The target is an NTP transferase domain-containing protein from Vagococcus.

Target sequence: MAVSLIIMAAGRSRRMNQNKLFLNYDGQTFIERALSLALSVTVEERILVINSADIQRLTIPDNMKIVINNQPEKGQSHSVSLGTKAAKGTGYLFLPIDQPLLTVTVLETIIEKASSTNIVMPEYKGSVSSPVYFGQRYRRELIGVKGETGGRSVRDAHSDHWLKVAITEEILQDIDTQEDYLRLIQ

Starting nanobody, numbered sequentially along the chain: QVQLQESGGGLVQAGGSLRLSCAASGRSISNLNVGWYRQAPGKERELVATISSGGSTGYADSVRGRFTIARDNAKNTVYLQMNSLNPEDTAVYYCNAEGRIIIEGIIDDYWGQGTQVTVSS

In silico complex, binder last:
């Protein structure tokens, strides 16, 4: 499989007093952790979707394609569309920056199960979440998504093509609020 | 900035072989997708072969089985081995490296100046 790993880093931090990308956990910022994770898995290509202002604060590895999204008002779907348009792989794995506890093992398991026609996502205590893999079959739909839901609308429209990866530890938690972050760093 | 220089073109008899080189300077292209394109007189430029940063290759149907694209990262160079050439392969061949930064869907690719391949019967 020729997987394109797409790092979703152009979102807004509306419920936070500070930019989520640069929140620290265990000695690294959220974006640094996501970049390190992306470099640790074998993929066809790595794509970072980020805004102009935030990229200026980073040193981006040479083996990443950079997709600038300066229209955050168009919602997460714009980043999904732009990232998918730039992708040359036969499937697309979307990696969020706000799940700082994700592991290489989770990503590798998703990639191992990837096909051109399936949608692979982790499940913890009966709930599915990111990171989500979409086979090439879904390329046109991903490019055409609108609004705030991003790839979720495509995922949910094709539940008959899901393949779930069972997760037994709480490593999929996303950080959306200051309370979430304070709980993470307790 | 990336600068691309093609070489290895020339005149060859039908059935012969040529090896084109696309040498890059300015920075490494090891992490870029690279393609060979060709344009015959009076025709649109068409894709011939691609090699991704991950090493995956693709070929136009008209050249599959005859042409091979390969990457030598140590020399910052991409090659197109062209075997079993026929007169329909006559064209200017261009190397393209896909730009690393894409702004709102606009890709700033790098192109070489091209090298002429002429296949005589």
């Amino acid at each position: 499989m020729a997987v394109s790993l797409i790092i979703m880093a152009a979102g807004r931090s509306r419920r936070m007093n500070q930019n989520k990308l640069f929140l620290n956990y265990d000695g690294q910022t959220f974006i640094e952790r996501a970049l390190s994770l992306a470099l640790s898995v074998t993929v066809e290509e790595r794509i970072l979707v980020i805004n102009s202002a935030d990229i200026q604060r980073l040193t981006i590895p040479d083996n990443m394609k950079i997709v600038i999204n300066n229209q955050p008002e168009k919602g997460q779907s714009h980043s999904v569309s732009l990232g998918t348009k730039a992708a040359k792989g036969t499937g697309y794995l979307f990696l969020p920056i706000d799940q700082p506890l994700l592991t290489v093992t989770v990503l590798e398991t998703i990639i191992e199960k990837a096909s051109s026609t399936n949608i692979v996502m982790p499940e913890y205590k009966g709930s599915v979440s990111s990171p989500v893999y979409f086979g090439q079959r879904y390329r046109r739909e991903l490019i055409g998504v609108k609004g705030e839901t991003g790839g979720r609308s495509v995922r949910d429209a094709h539940s008959d093509h899901w393949l779930k990866v069972a997760i037994t530890e709480e490593i999929l938690q996303d950080i959306d609020t200051q309370e979430d972050y304070l709980r993470l760093i307790q | 900035q990336v600068q691309l220089q093609e070489s290895g073109g020339g005149l060859v008899q039908a059935g012969g072989s040529l090896r084109l080189s696309c040498a890059a300077s300015g920075r490494s292209i090891s992490n870029l997708n690279v393609g060979w394109y060709r344009q015959a007189p009076g025709k649109e430029r068409e894709l011939v072969a691609t090699i991704s940063s991950g090493g995956s290759t693709g070929y136009a149907d008209s050249v599959r089985g005859r042409f091979t694209i390969a990457r030598d990262n140590a020399k910052n160079t991409v090659y197109l081995q062209m075997n079993s050439l026929n007169p329909e392969d006559t064209a200017v061949y261009y190397c393209n490296a896909e730009g690393r930064i894409i702004i709102e869907g606009i890709i700033d690719d790098y192109w070489g100046q091209g090298t002429q391949v002429t296949v005589s019967s």

All structures and binding changes here were computed, and none was measured in the lab.

The first candidate, N33L in CDR1, improved predicted binding and became the running best. The starting nanobody could not be placed reliably on the target, whereas this one could. Leu33 only grazed target Lys65, however, so its direct contact hardly explained the gain.

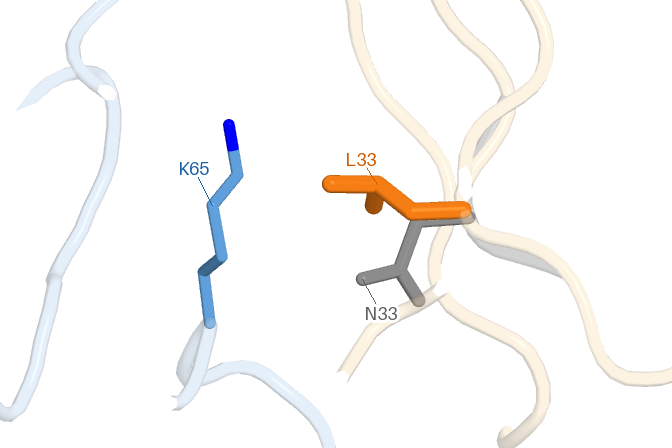
N33L near target Lys65, with the old binder laid onto the new pose, the old side chain gray, the new one orange and target residues blue. Here and below, any dashes link polar atoms that lie close in one sampled model; some don't hold up in repeat predictions, and the text doesn't count them.

With I102V in CDR3, predicted binding was unchanged, and the running best stayed. Valine lost isoleucine's packing against target Lys65 but kept the backbone hydrogen bonds to Ile66 and Ile68. That pairing with a target strand probably suited either β-branched residue.

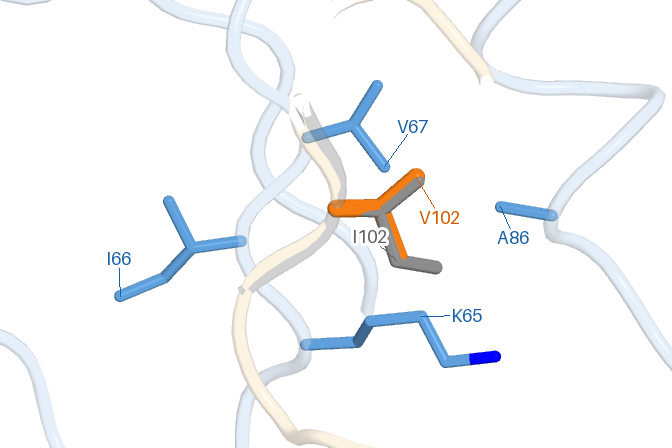
I102V with target Lys65, Ile66, Val67 and Ala86.

Next door, I101Y gave a poorer predicted binder and was dropped. Ile101 had rested against target Ile66, a natural hydrophobic match. The tyrosine version had no dependable placement, so what the phenol ring disturbed was unclear.

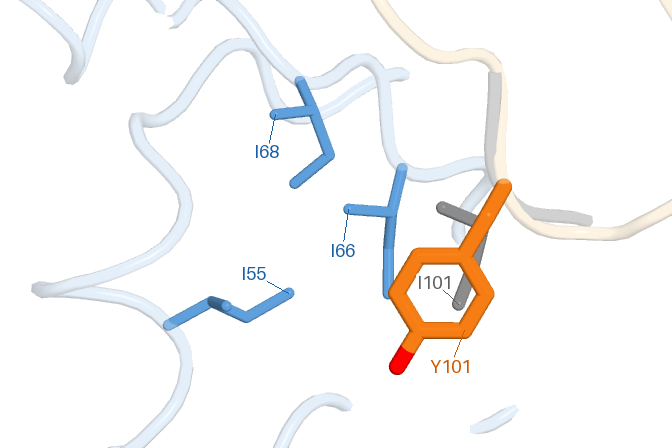
I101Y with target Ile55, Ile66 and Ile68.

Combining E98F and E104T in CDR3 lowered predicted affinity sharply, and the binding mode became uncertain. Glu98 had formed salt bridges with target Lys65 and Lys88. Glu104 had paired with the Ile68 backbone and hydrogen-bonded to Asn70, Gln71 and His78. Both carboxylates went at once, so the loss could not be divided between them.

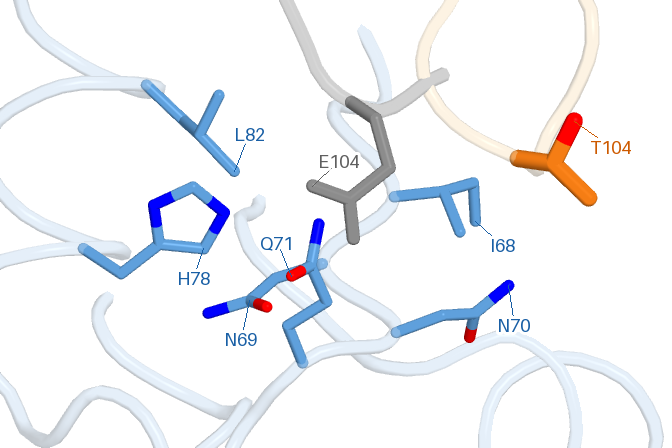
E104T laid onto the earlier pose, with target Ile68, Asn70, Gln71 and His78.

G55Q in CDR2 together with I101F was computed to be unfavorable. Gly55 had only brushed target Asp62, while Ile101 had lain against Ile66. No reliable complex emerged, and either the loss of a flexible glycine or the new ring could have been responsible.

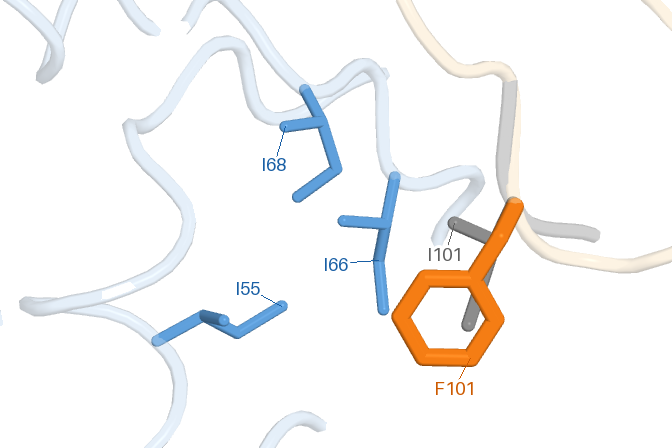
I101F with target Ile55, Ile66 and Ile68.

The next candidate paired S52W in CDR2 with I102V and was a better predicted binder, becoming the running best. Ser52 had scarcely reached target Asp62 and Asn63, but tryptophan spread across Asp62, Asn63, Met64 and Lys65. Val102 kept isoleucine's contacts, and binder Gly54 lost a backbone hydrogen bond to Asp62. Since I102V alone had been neutral, the broad indole surface was the likely source of the gain.

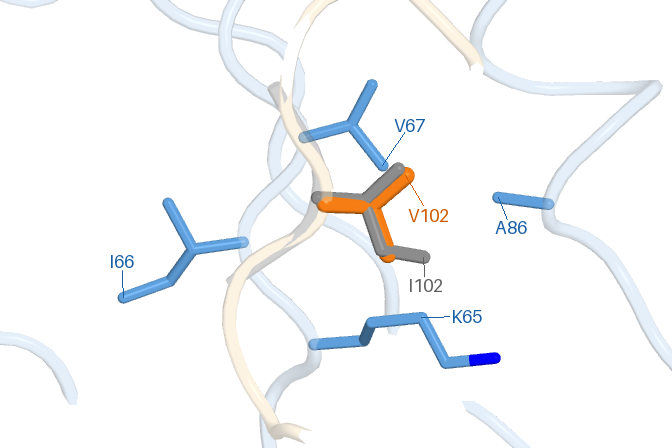
I102V with target Lys65, Ile66, Val67 and Ala86.

Reverting with V102I left predicted binding unchanged, so valine stayed. Both residues touched target Lys65 and made the same backbone bonds to Ile66 and Ile68. This isolated S52W as the useful half of the previous pair.

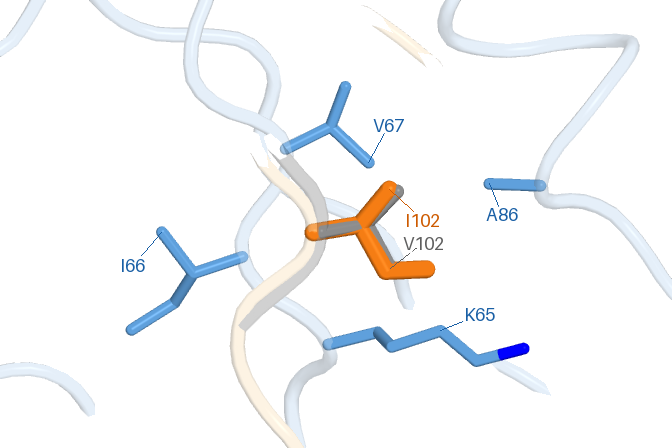
V102I with target Lys65, Ile66, Val67 and Ala86.

W52D plus I103S was predicted to destabilize the complex severely, leaving no trustworthy docking arrangement. It removed both the indole covering target Asp62 through Lys65 and the CDR3 isoleucine lying against Ile68. Aspartate might also have been repelled by Asp62, though neither substitution was tested alone.

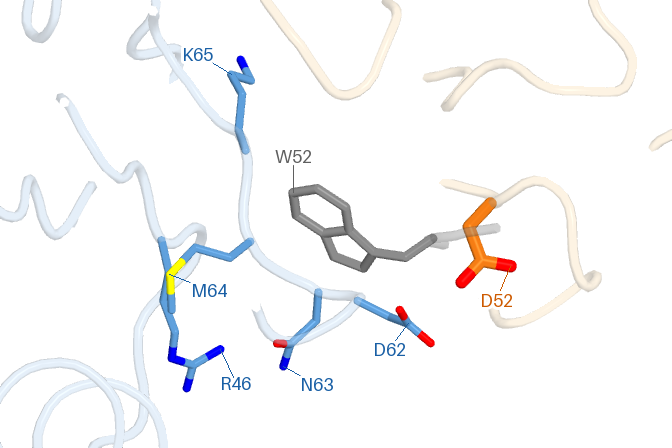
W52D with target Asp62, Asn63, Met64 and Lys65.

Predicted affinity was higher with D109E in CDR3, which was carried forward. Both acids formed a salt bridge with target Lys88. Glutamate's extra methylene may have let it reach the lysine more comfortably, but the contacts themselves showed no difference.

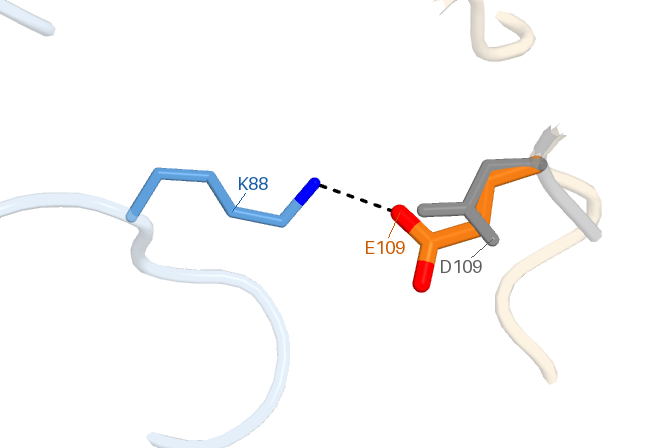
D109E with target Lys88.

G99S and I106E, both in CDR3, together improved predicted binding and joined the running best. Neither position touched the target consistently before or after, so the contacts offered no explanation. An effect on loop shape or overall charge was possible, and neither substitution could be credited individually.

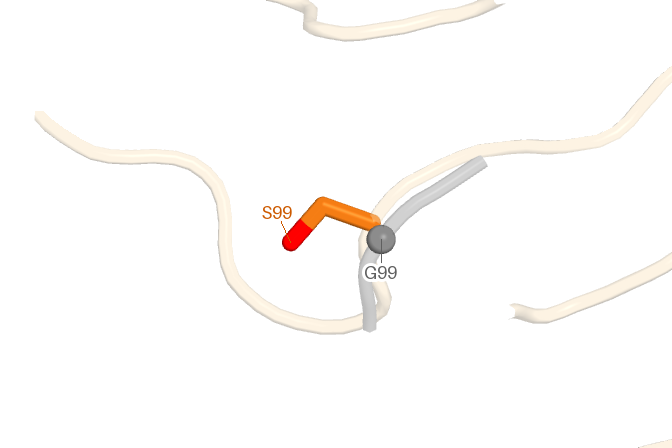
G99S, with no target residue close enough to be drawn.

S56V in CDR2 with I101T reduced predicted binding and was not kept. Ser56 had hydrogen-bonded to target Asp62, whereas valine could only lean against Asp62 and Asn63. Thr101 still met Ile66, with a smaller, more polar side chain. Packing against target Lys65 also shifted from binder Val102 to Leu33. Either the lost hydroxyl at 56 or the reduced hydrophobicity at 101 might have been the cost.

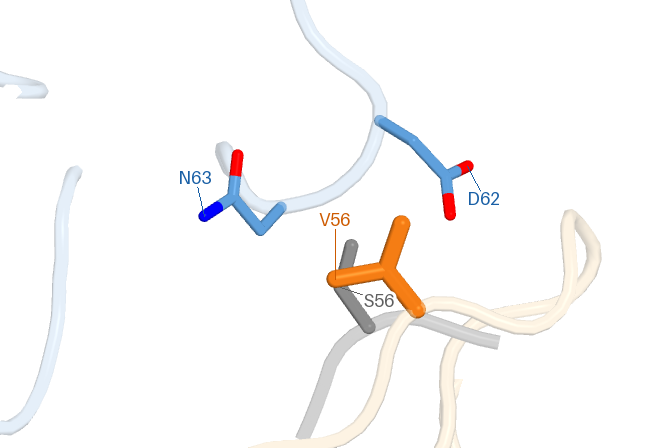
S56V with target Asp62 and Asn63.

I101W was computed to be neutral, leaving the running best in place. Tryptophan extended the contact from target Ile66 to Ile55 and Ile68, but binder Glu104 lost its hydrogen bonds to His78 and the Gln71 backbone. These effects may have cancelled. A large ring evidently could fit here, at least in this background, so bulk alone did not account for the tyrosine result.

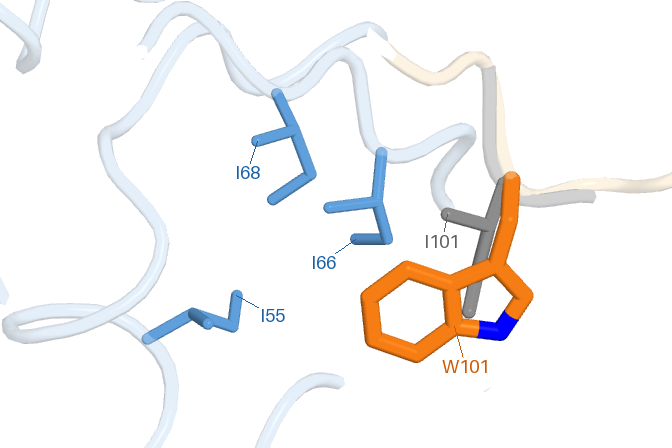
I101W with target Ile55, Ile66 and Ile68.

E98Q with R100L made a much poorer predicted binder. Gln98 offered only a hydrogen bond to target Lys65 in place of the salt bridges to Lys65 and Lys88. Leu100 kept the backbone pairing with Ile66 but lost arginine's contact with Asp62 and its hydrogen bonds to the backbone of Ile60, Pro61 and Met64. Other contacts rearranged, with some gains, but binder Glu104 lost its pairing with Ile68 and Tyr37 left Lys88. Either missing charged side chain could have driven the decline.

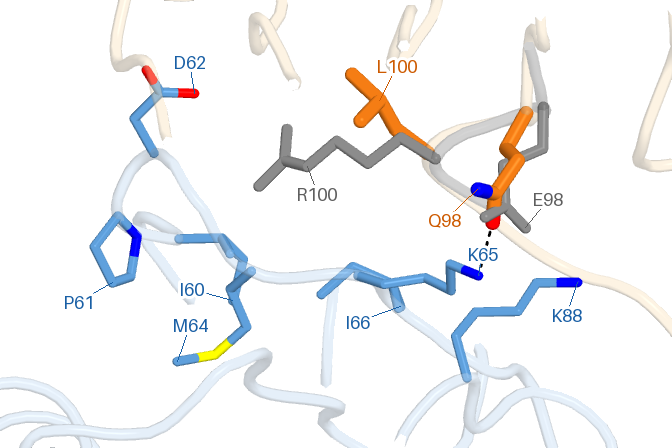
R100L and E98Q with target Ile60, Pro61, Asp62, Met64, Lys65, Ile66 and Lys88.

For E104D, predicted binding was unchanged, and glutamate was retained. The shorter acid kept the backbone pairing with target Ile68 and the hydrogen bond to the Asn70 backbone, but no longer reached Gln71 or His78. Binder Val102 also slipped off Lys65. Glutamate's more distant contacts therefore seemed dispensable.

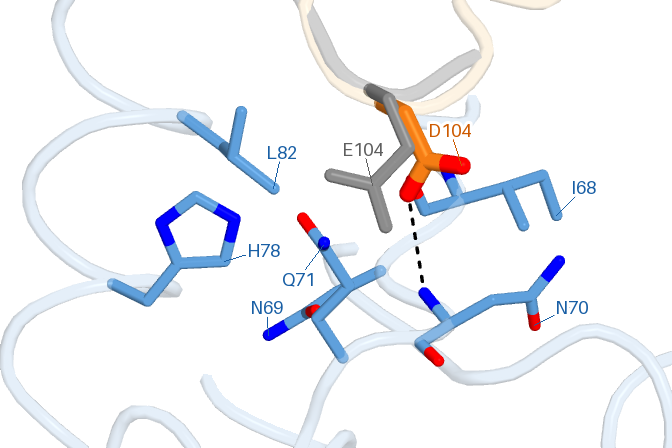
E104D with target Ile68, Asn70, Gln71 and His78.

E98I on its own was computed to be strongly unfavorable. Isoleucine made only glancing contact with target Lys88, and the salt bridges to Lys65 and Lys88 were gone. Binder Tyr37 lost Lys88 and Val102 lost Lys65 and Val67, although Gly55 gained a backbone bond to Asp62. A hydrocarbon side chain appeared to be a poor partner for these lysines.

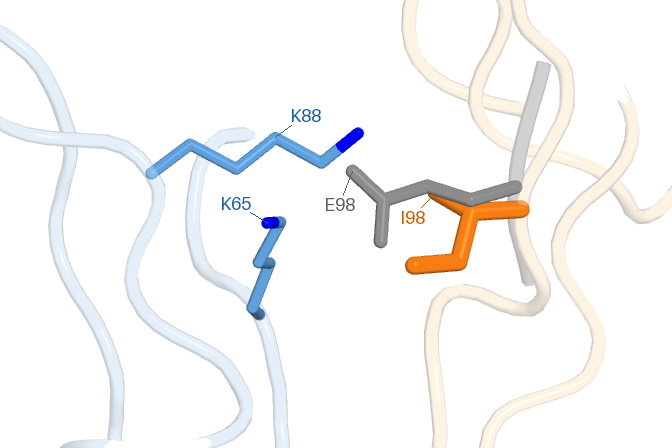
E98I with target Lys65 and Lys88.

With E98D, predicted affinity was far lower. Aspartate still bridged target Lys65 and Lys88, and binder Asn96 gained a hydrogen bond to Lys88, yet Val102 again lost its packing against Lys65 and Val67. Charge alone was thus insufficient. Glutamate's length may have allowed it to engage the lysines while leaving the rest of CDR3 properly seated.

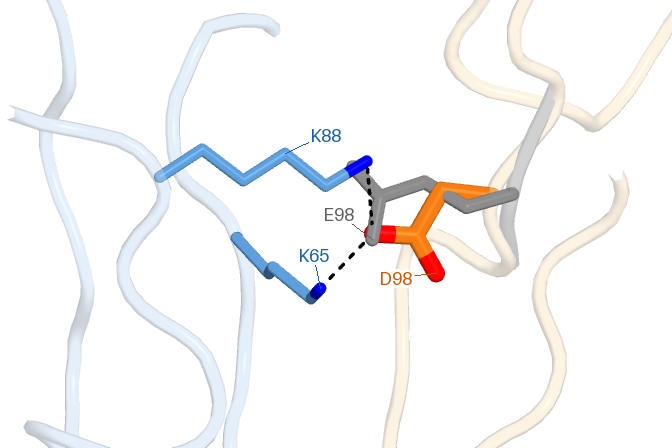
E98D with target Lys65 and Lys88.

The best design overall carried N33L, S52W, G99S, I102V, I106E and D109E. It was a far better predicted binder than the start, with a confidently modelled interface.

Final sequence: QVQLQESGGGLVQAGGSLRLSCAASGRSISNLLVGWYRQAPGKERELVATIWSGGSTGYADSVRGRFTIARDNAKNTVYLQMNSLNPEDTAVYYCNAESRIVIEGEIDEYWGQGTQVTVSS

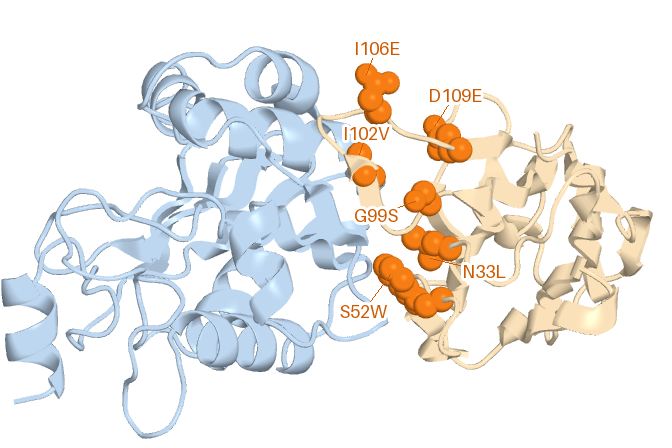
The final complex, with the target pale blue, the binder pale orange and side chains that differ from the start as orange spheres.

For this target, the predictions favor a CDR3 that runs alongside the Lys65 to Ile68 strand, pairing through the backbone of binder residues 100, 102 and 104. Position 102 accepts valine or isoleucine, and 104 accepts either acid. Hydrophobic residues at 101 and 103 cover target Ile66 and Ile68, with isoleucine or tryptophan acceptable at 101. Arg100 adds hydrogen bonds to the neighboring target loop, though its contribution was never isolated.

The clearest side-chain preference is glutamate at binder position 98, facing target Lys65 and Lys88. A second glutamate at 109 is favored for Lys88, which framework Tyr37 also touches. CDR2 benefits from tryptophan at 52 across the target's Asp62 to Lys65 stretch, with Ser56 bonding to Asp62. Leucine is preferred to asparagine at 33, for reasons the contacts leave open.

The predictions argue against replacing Glu98, even with aspartate, and against tyrosine at 101. Removing Trp52, Ser56, Arg100 or Ile103 also looks risky, although each was replaced only alongside another substitution.